# Editing an antibody Fv against an HPt domain-containing protein

The target is an HPt domain-containing protein from Rhodobacterales.

Target sequence: MIDWSQVKSLRADVGPEDFDEVVELFLEEVEEVVTRLKQDADVNELENDLHFLKGSAMNLGFSEFSALCQDGELRAAEGRGDEINLSKVVECYAVSKKAFVTDLPQVLH

Starting Fv, with heavy (H:) and light (L:) chains each numbered sequentially: VH: QVQLVQSGAEVKKPGASVKVSCKAFGYRFLGSNIHWVRQAPGQGLEWVGWIMAILGETNYAQKFQGRVTMTRDTSISTAYMELSRLRSDDTAVYYCARAYMNKRPLDIWGQGTMVTVSS VL: DIQMTQSPSSVSASVGDRVTIACRASESVNTSLNWYQQRPGKAPQLLIYAASNLQSGVPSRFSGSGSGTDFTLTINSLQPEDFATYYCQQSKLDTWTFGGGTKLEIK

Here is the predicted structure of the unmutated complex.
Amino acid sequence: MIDWSQVKSLRADVGPEDFDEVVELFLEEVEEVVTRLKQDADVNELENDLHFLKGSAMNLGFSEFSALCQDGELRAAEGRGDEINLSKVVECYAVSKKAFVTDLPQVLH
Amino acid sequence: QVQLVQSGAEVKKPGASVKVSCKAFGYRFLGSNIHWVRQAPGQGLEWVGWIMAILGETNYAQKFQGRVTMTRDTSISTAYMELSRLRSDDTAVYYCARAYMNKRPLDIWGQGTMVTVSS
Amino acid sequence: DIQMTQSPSSVSASVGDRVTIACRASESVNTSLNWYQQRPGKAPQLLIYAASNLQSGVPSRFSGSGSGTDFTLTINSLQPEDFATYYCQQSKLDTWTFGGGTKLEIK
């Protein structure tokens, strides 16, 4: 679910003093996109949206979510955006975020 | 008063390198991608690449691969572009511009930095 | 890299005229197409994003249309301040490109 070694690598790269703000910014941007996918997905933007989510998910250690976004990105690039299971993408994000937020304090203490 | 302020004009000889700075004011720097765009005298705009302020990840136009390096220092809200092995046809005004959050357009531009390469 | 072609490269027009500028992408960019205005000696300024959305503060005489590979910027009832160079720019993925520009001059 969460690659905690990647999370620790992110913290080392940005520094402990910036880490909380960086996580907040990533989650804020990701949730803006995920909310759009849930409520009002634009077929013309799916490739870009899923590309962004894939990259952000990798940096936050959301490995399963990143893999789903990569599969979706490939389908959108082939013009098959209507075949993407967006409900599964949205649900995988919700599960990944819950696990991340719940366990983060323990992992970093 | 969101703005980007760039370093001053540079004059270089062929084969040298130049490093241009772009300091951000009035917004959360970590939330931006900083793009670099150049314009040779009398010519159009040419995209050089961008850097993500959060992680320092970069993407460069194929033309500049191997000659450009983009970096940033988040502690002073500043992005940098370094172009090496300069040629006379690298003479241009170099702009930085922000895309606040991924996929946003370039809504704030720096004033530009003239780089002149002459022998 | 996606190549962007603008036409015409220059156009002469009078105050009050309607002008259209075309932009063509070498492959589909969907609606990830932006327009910028550059007045002489100034940095570019964003006019239109995502093909058809006006940036805040841009007069309503500017409009954009198109999707895929063919895009148009329209300026209705030209004003003196509209004489500038206009650029299209694709933002589909991580590699962006500008069109060659269209210079709009006073006739």

All structures and binding effects described here are computed rather than measured.

## 1. H:E57Q and L:T31S

Together, H:E57Q and L:T31S have a positive predicted effect relative to the starting design. In CDR-H2, H:E57 grazes target N59, whereas glutamine finds no consistent partner. In CDR-L1, serine gives up the threonine's hydrogen bond to target E45 and only brushes N44 and E45.

The benefit may be indirect, since L:L93 gains a backbone hydrogen bond to target N48 and a contact with target H51. Neither edit can be credited alone, and both enter the baseline, the best design so far.

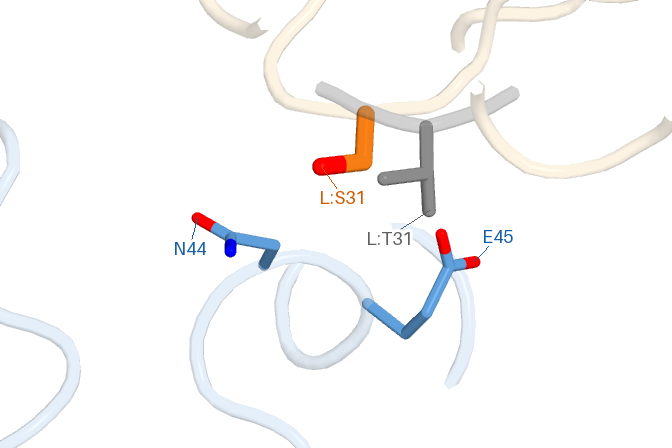
L:T31S beside target N44 and E45, with the old side chain in gray, the new one in orange and target residues in blue. Here and below, any dashes link polar atoms that lie close in one sampled model; the text follows the consensus of the predictions, so the two can differ.

## 2. H:L30Y and H:N102I

For H:L30Y with H:N102I, the predicted effect is strongly negative. In the baseline, H:L30 of CDR-H1 rests against target E21 and L25, and H:N102 of CDR-H3 against target V33 and F52. The edits add a bulky ring and remove a polar amide, but the variant cannot be placed reliably on the target, so the cause is unresolved.

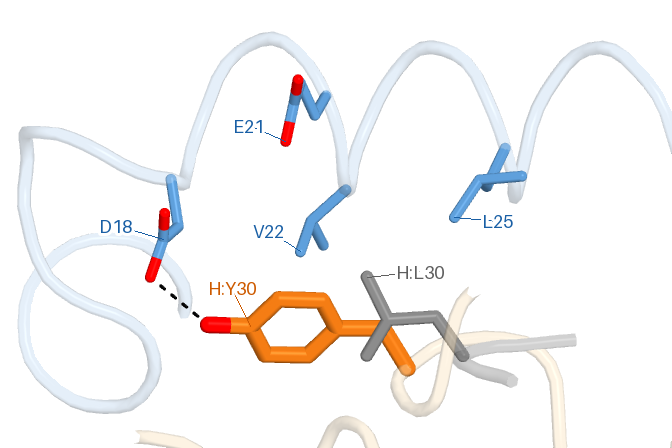
H:L30Y with target D18, E21, V22 and L25.

## 3. H:I54L and L:S32N

Combining H:I54L and L:S32N gives a strongly negative predicted effect. H:I54 in CDR-H2 covers a hydrophobic patch formed by target V22, L25 and F26, while L:S32 in CDR-L1 hydrogen-bonds to target N48. Although leucine only alters branching and asparagine remains polar, no dependable complex emerges. At least one site may need a particular shape as well as the appropriate chemistry.

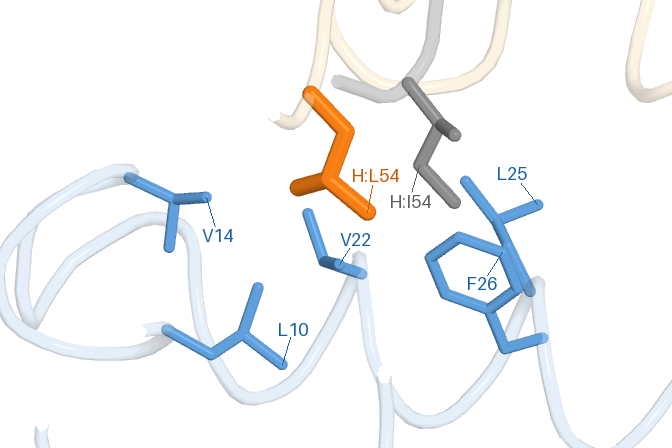
H:I54L with target L10, V14, V22, L25 and F26.

## 4. H:N102V and H:R104N

The CDR-H3 edits H:N102V and H:R104N have a large negative predicted effect. Valine replaces the amide next to target V33 and F52, and asparagine replaces an arginine that just reaches target N48. A hydrophobic residue might seem to suit V33 and F52, but the variant's binding mode is too uncertain to interpret.

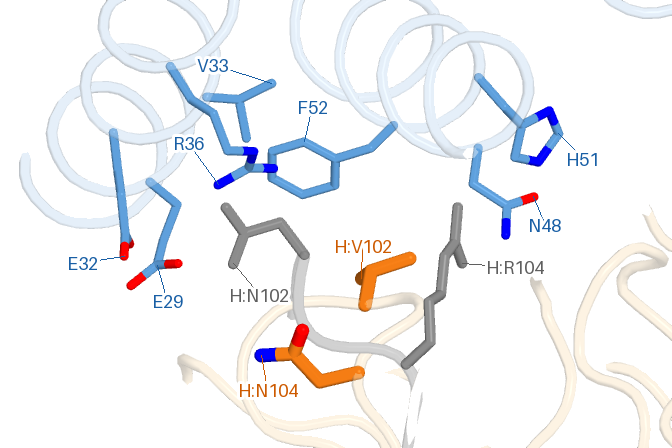
H:N102V and H:R104N, overlaid on the baseline pose, with target residues including V33, N48 and F52.

## 5. H:N102M

With H:N102M alone, the predicted effect is negative. Methionine retains the contact with target F52 but loses V33, and neighbouring H:K103 loses a salt bridge to target E32. The longer, nonpolar side chain appears to fit less well and to unsettle the adjoining loop.

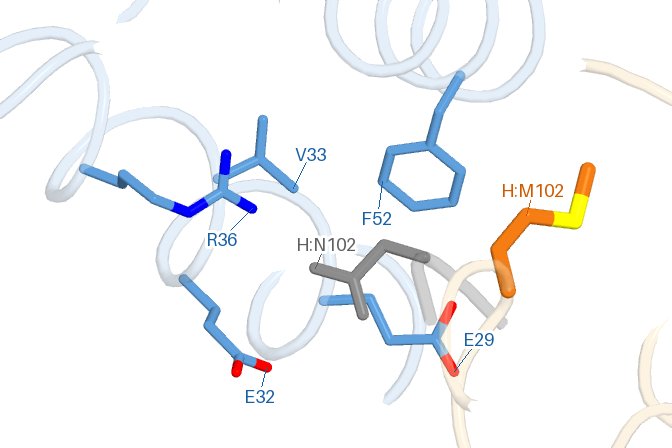
H:N102M among target E29, E32, V33, R36 and F52.

## 6. H:N102P and L:S91T

This variant carries H:N102P and L:S91T, and its predicted effect is strongly negative. Proline restricts the backbone where H:N102 meets target V33 and F52, while threonine adds a methyl group where L:S91 of CDR-L3 skims target N48. Either could distort its loop, though no trustworthy arrangement is available to show this.

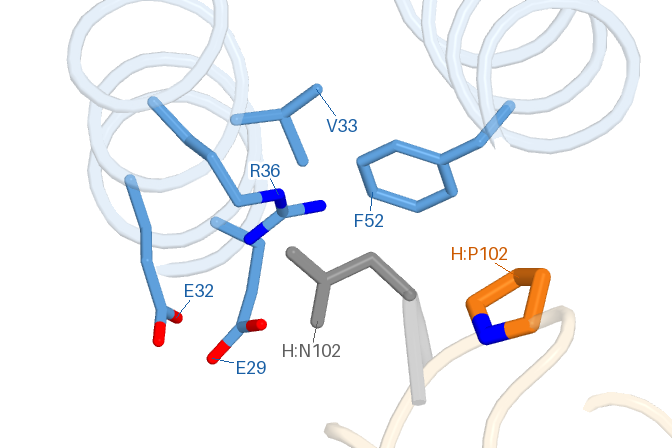
H:N102P superimposed on the baseline pose, near target E29, E32, V33, R36 and F52.

## 7. H:N102W and L:L93Y

Pairing H:N102W with L:L93Y has a negative predicted effect. Tryptophan keeps target F52 but not V33. In CDR-L3, L:L93 lies against target E47 and H51 and bonds through its backbone to N48, and tyrosine maintains none of this.

The hydrogen bonds from L:N30 to target E47 and from L:D94 to target H51 also disappear, as does the contact of H:L55 with target N59. Such scattered losses suggest that the added bulk shifts the Fv.

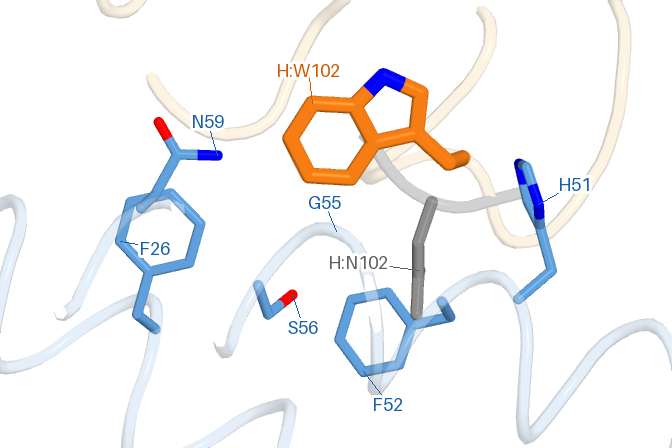
H:N102W, with the old binder overlaid on the new pose, near target residues including F26, H51, F52 and N59.

## 8. H:Q57E and H:N102T

The reversion H:Q57E, made alongside H:N102T, gives a negative predicted effect. Glutamate again grazes target N59. Threonine keeps target F52 and gains a hydrogen bond to E29 but leaves V33, and L:L93 loses its contact with target E47. The new bond apparently fails to compensate, although the restored negative charge could also matter against this acidic target.

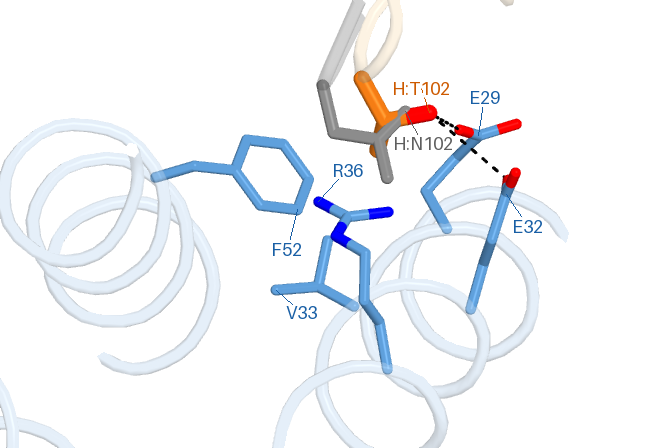
H:N102T with target E29, E32, V33, R36 and F52.

## 9. H:M101A

The predicted effect of H:M101A is strongly negative. This CDR-H3 methionine spans target L25, E29 and F52, whereas alanine scarcely reaches E29. H:L55 gains a contact with target L10, but H:L30 parts from target E21 and H:K103 loses its salt bridge to target E32. The long, flexible methionine probably anchors the loop by filling space between target helices.

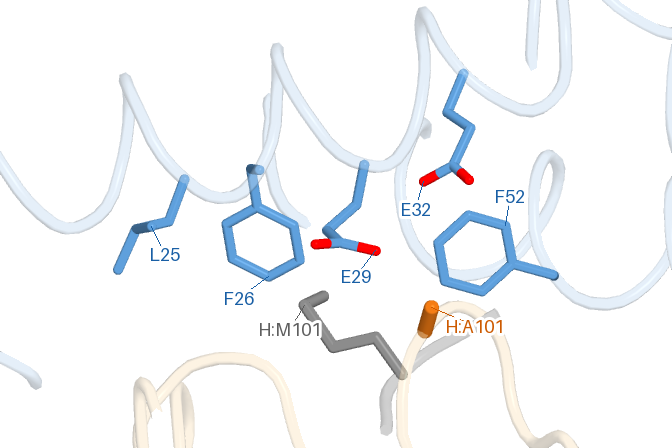
H:M101A with target L25, F26, E29, E32 and F52.

## 10. H:Y100R

The predicted effect of H:Y100R is strongly positive. The CDR-H3 tyrosine makes only glancing contact with target L25 and E29, while arginine forms salt bridges to E29 and E32. These glutamates lie about a helical turn apart, an arrangement that plausibly suits a long side chain with a broad, positively charged tip.

New hydrogen bonds also link H:N102 to target E29 and E32, and H:Q57 to target N59. This variant becomes the baseline.

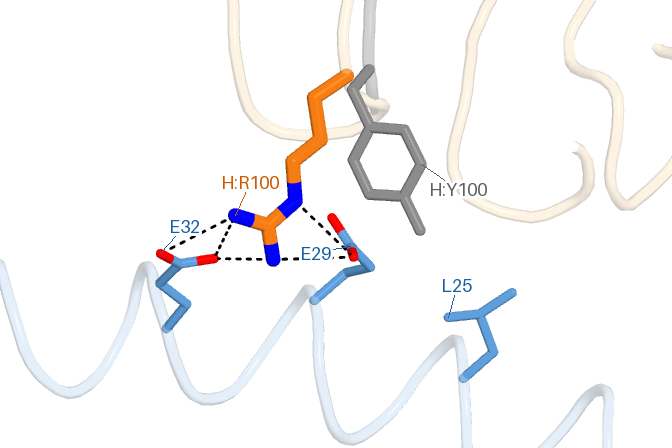
H:Y100R beside target L25, E29 and E32.

## 11. H:A99Q

H:A99Q produces a large negative predicted effect. Neither residue at this CDR-H3 position consistently touches the target, so contacts do not explain the result. One possibility is that glutamine crowds the base of the loop.

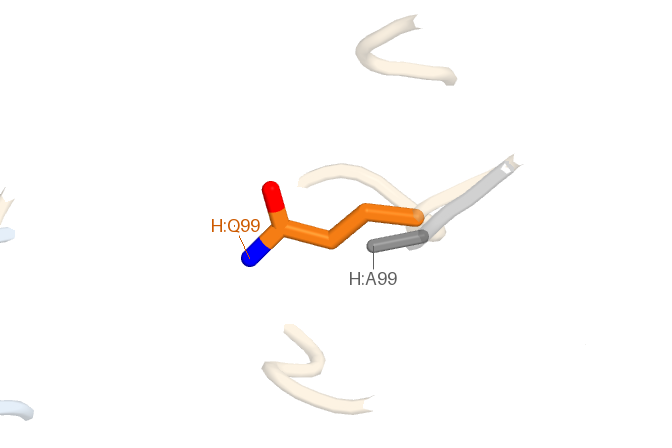
H:A99Q, with no target residue near enough to be drawn.

## 12. H:R104S

For H:R104S, the predicted effect is roughly neutral. In the current baseline, this arginine lies against target N48 and hydrogen-bonds to its side chain and backbone. Serine loses these interactions, but the backbone of L:S91 gains a hydrogen bond to the same residue, which may compensate. The baseline retains arginine.

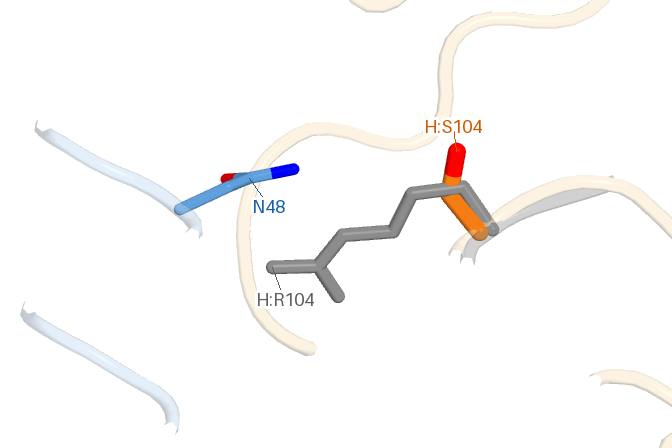
H:R104S beside target N48.

## 13. H:G31I and H:M101N

When H:G31I accompanies H:M101N, the predicted effect is strongly negative. H:G31 in CDR-H1 lightly touches target L25 and E29, and H:M101 sits against target E29 and F52. The variant has no reliable placement. Losing methionine is a plausible cause, given H:M101A, but the branched isoleucine may contribute.

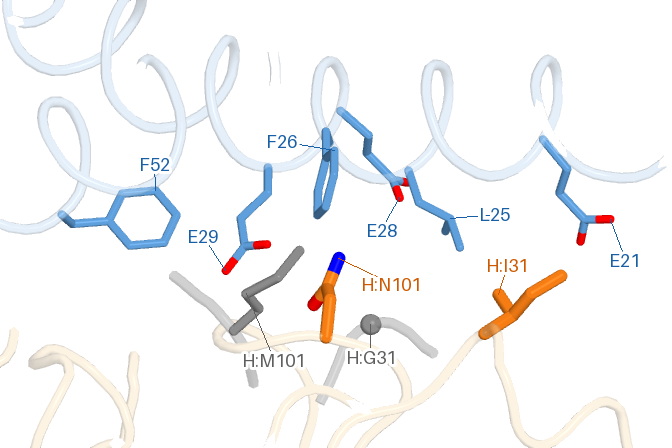
H:M101N and H:G31I with target residues including L25, E28, E29 and F52.

## 14. H:N102R and L:S31V

H:N102R and L:S31V together have a strongly negative predicted effect. H:N102 now hydrogen-bonds to target E32 and to the side chain and backbone of E29, while still touching V33 and F52. L:S31 only brushes target N44 and E45. Arginine may be too long for the asparagine's site despite the nearby acids, but the complex is too uncertain to confirm this or to separate the edits.

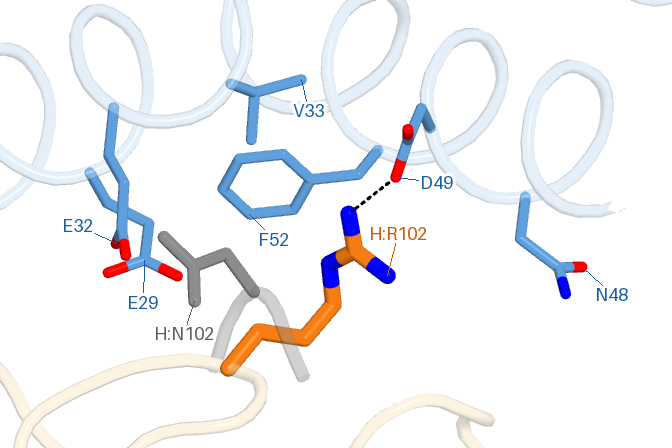
H:N102R with target E29, E32, V33, N48, D49 and F52.

## 15. H:N102H

On its own, H:N102H has a negative predicted effect. Histidine preserves the hydrogen bonds to the side chains of target E29 and E32, keeps V33 and F52, and adds close contact with E32. It lacks the bond to the E29 backbone, however, which suggests that the geometry of the smaller amide matters.

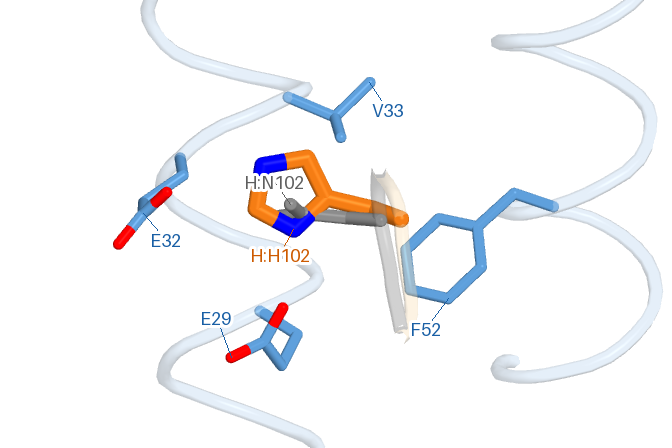
H:N102H among target E29, E32, V33 and F52.

## 16. H:L55Y and L:D94I

Introducing H:L55Y with L:D94I yields a strongly negative predicted effect. In CDR-H2, tyrosine meets target L10, F26 and N59, just as leucine does. In CDR-L3, isoleucine cannot reproduce the aspartate's hydrogen bond to target H51 and lies against F52 instead. The Fv adopts a different pose, perhaps because that polar link is gone, although neither edit is tested alone.

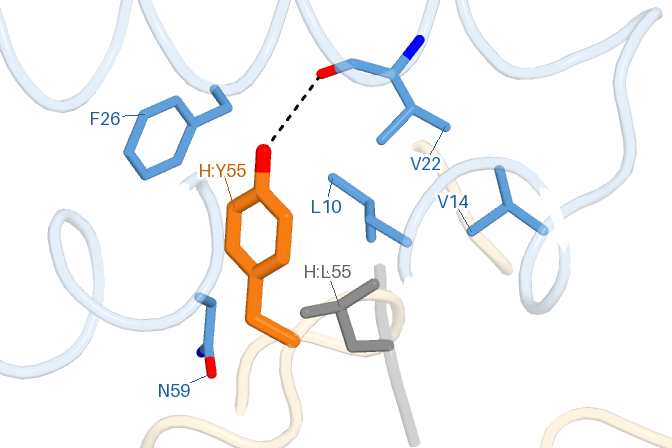
H:L55Y with target L10, V14, V22, F26 and N59.

## 17. H:G31R and L:T95L

For H:G31R with L:T95L, the predicted effect is positive. Where glycine hardly reaches target L25 and E29, arginine lies along both and forms salt bridges to E28 and E29. Position L:95 in CDR-L3 has no persistent target contact before or after. The contacts point to charge pairing as the likelier explanation, but the edits are not separated, and both are carried forward.

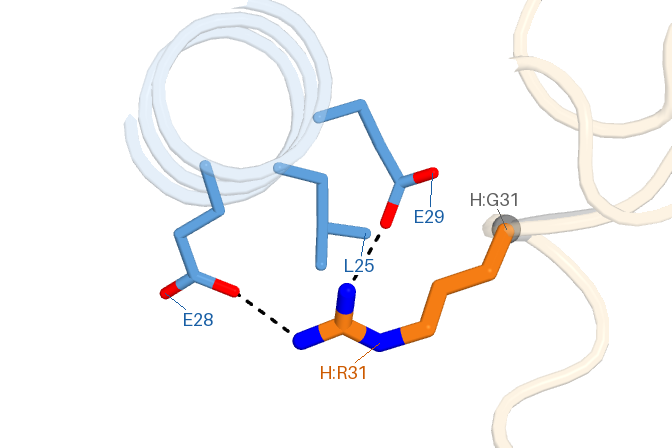
H:G31R beside target L25, E28 and E29.

## The final design and what the target favors

Variant 17 is the best design overall, carrying H:G31R, H:E57Q, H:Y100R, L:T31S and L:T95L. Their combined predicted effect is strongly positive relative to the start, and the interface is modelled with confidence.

Final sequence: VH: QVQLVQSGAEVKKPGASVKVSCKAFGYRFLRSNIHWVRQAPGQGLEWVGWIMAILGQTNYAQKFQGRVTMTRDTSISTAYMELSRLRSDDTAVYYCARARMNKRPLDIWGQGTMVTVSS VL: DIQMTQSPSSVSASVGDRVTIACRASESVNSSLNWYQQRPGKAPQLLIYAASNLQSGVPSRFSGSGSGTDFTLTINSLQPEDFATYYCQQSKLDLWTFGGGTKLEIK

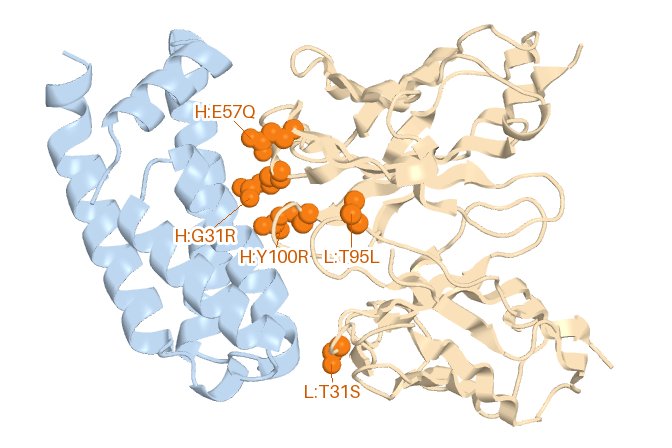
The whole final complex, with the target in pale blue, the binder in pale orange and side chains that differ from the start as orange spheres.

The predictions favor long, positively charged side chains facing the target's acidic helix. H:R100 pairs with target E29 and E32, H:R31 with E28 and E29, and H:R28 with E21. The evidence is clearest for H:R100, which is tested alone. Placement matters, since the unedited H:K103 ends up near the like charge of target R36.

Beside these charges, the modelled interface relies on nonpolar side chains: H:I54 on target V22, L25 and F26, H:L30 on L25, H:L55 on F26, and H:M101 on F52. Asparagine is preferred at H:102, where it combines hydrogen bonding with contact to target V33 and F52. Every variant replacing it fares worse, although only methionine and histidine are tested singly. In the light chain, the predictions favor keeping L:L93 against target E47 and H51, along with the small polar residues L:N30, L:S32 and L:D94, which hydrogen-bond to target E47, N48 and H51, respectively.

H:R104 can give way to serine with little predicted change. By contrast, the predictions argue against shortening H:M101, placing glutamine at H:99 or replacing H:N102. With less certainty, because the edits are paired, they also disfavor tyrosine in place of the leucines at H:30, H:55 and L:93.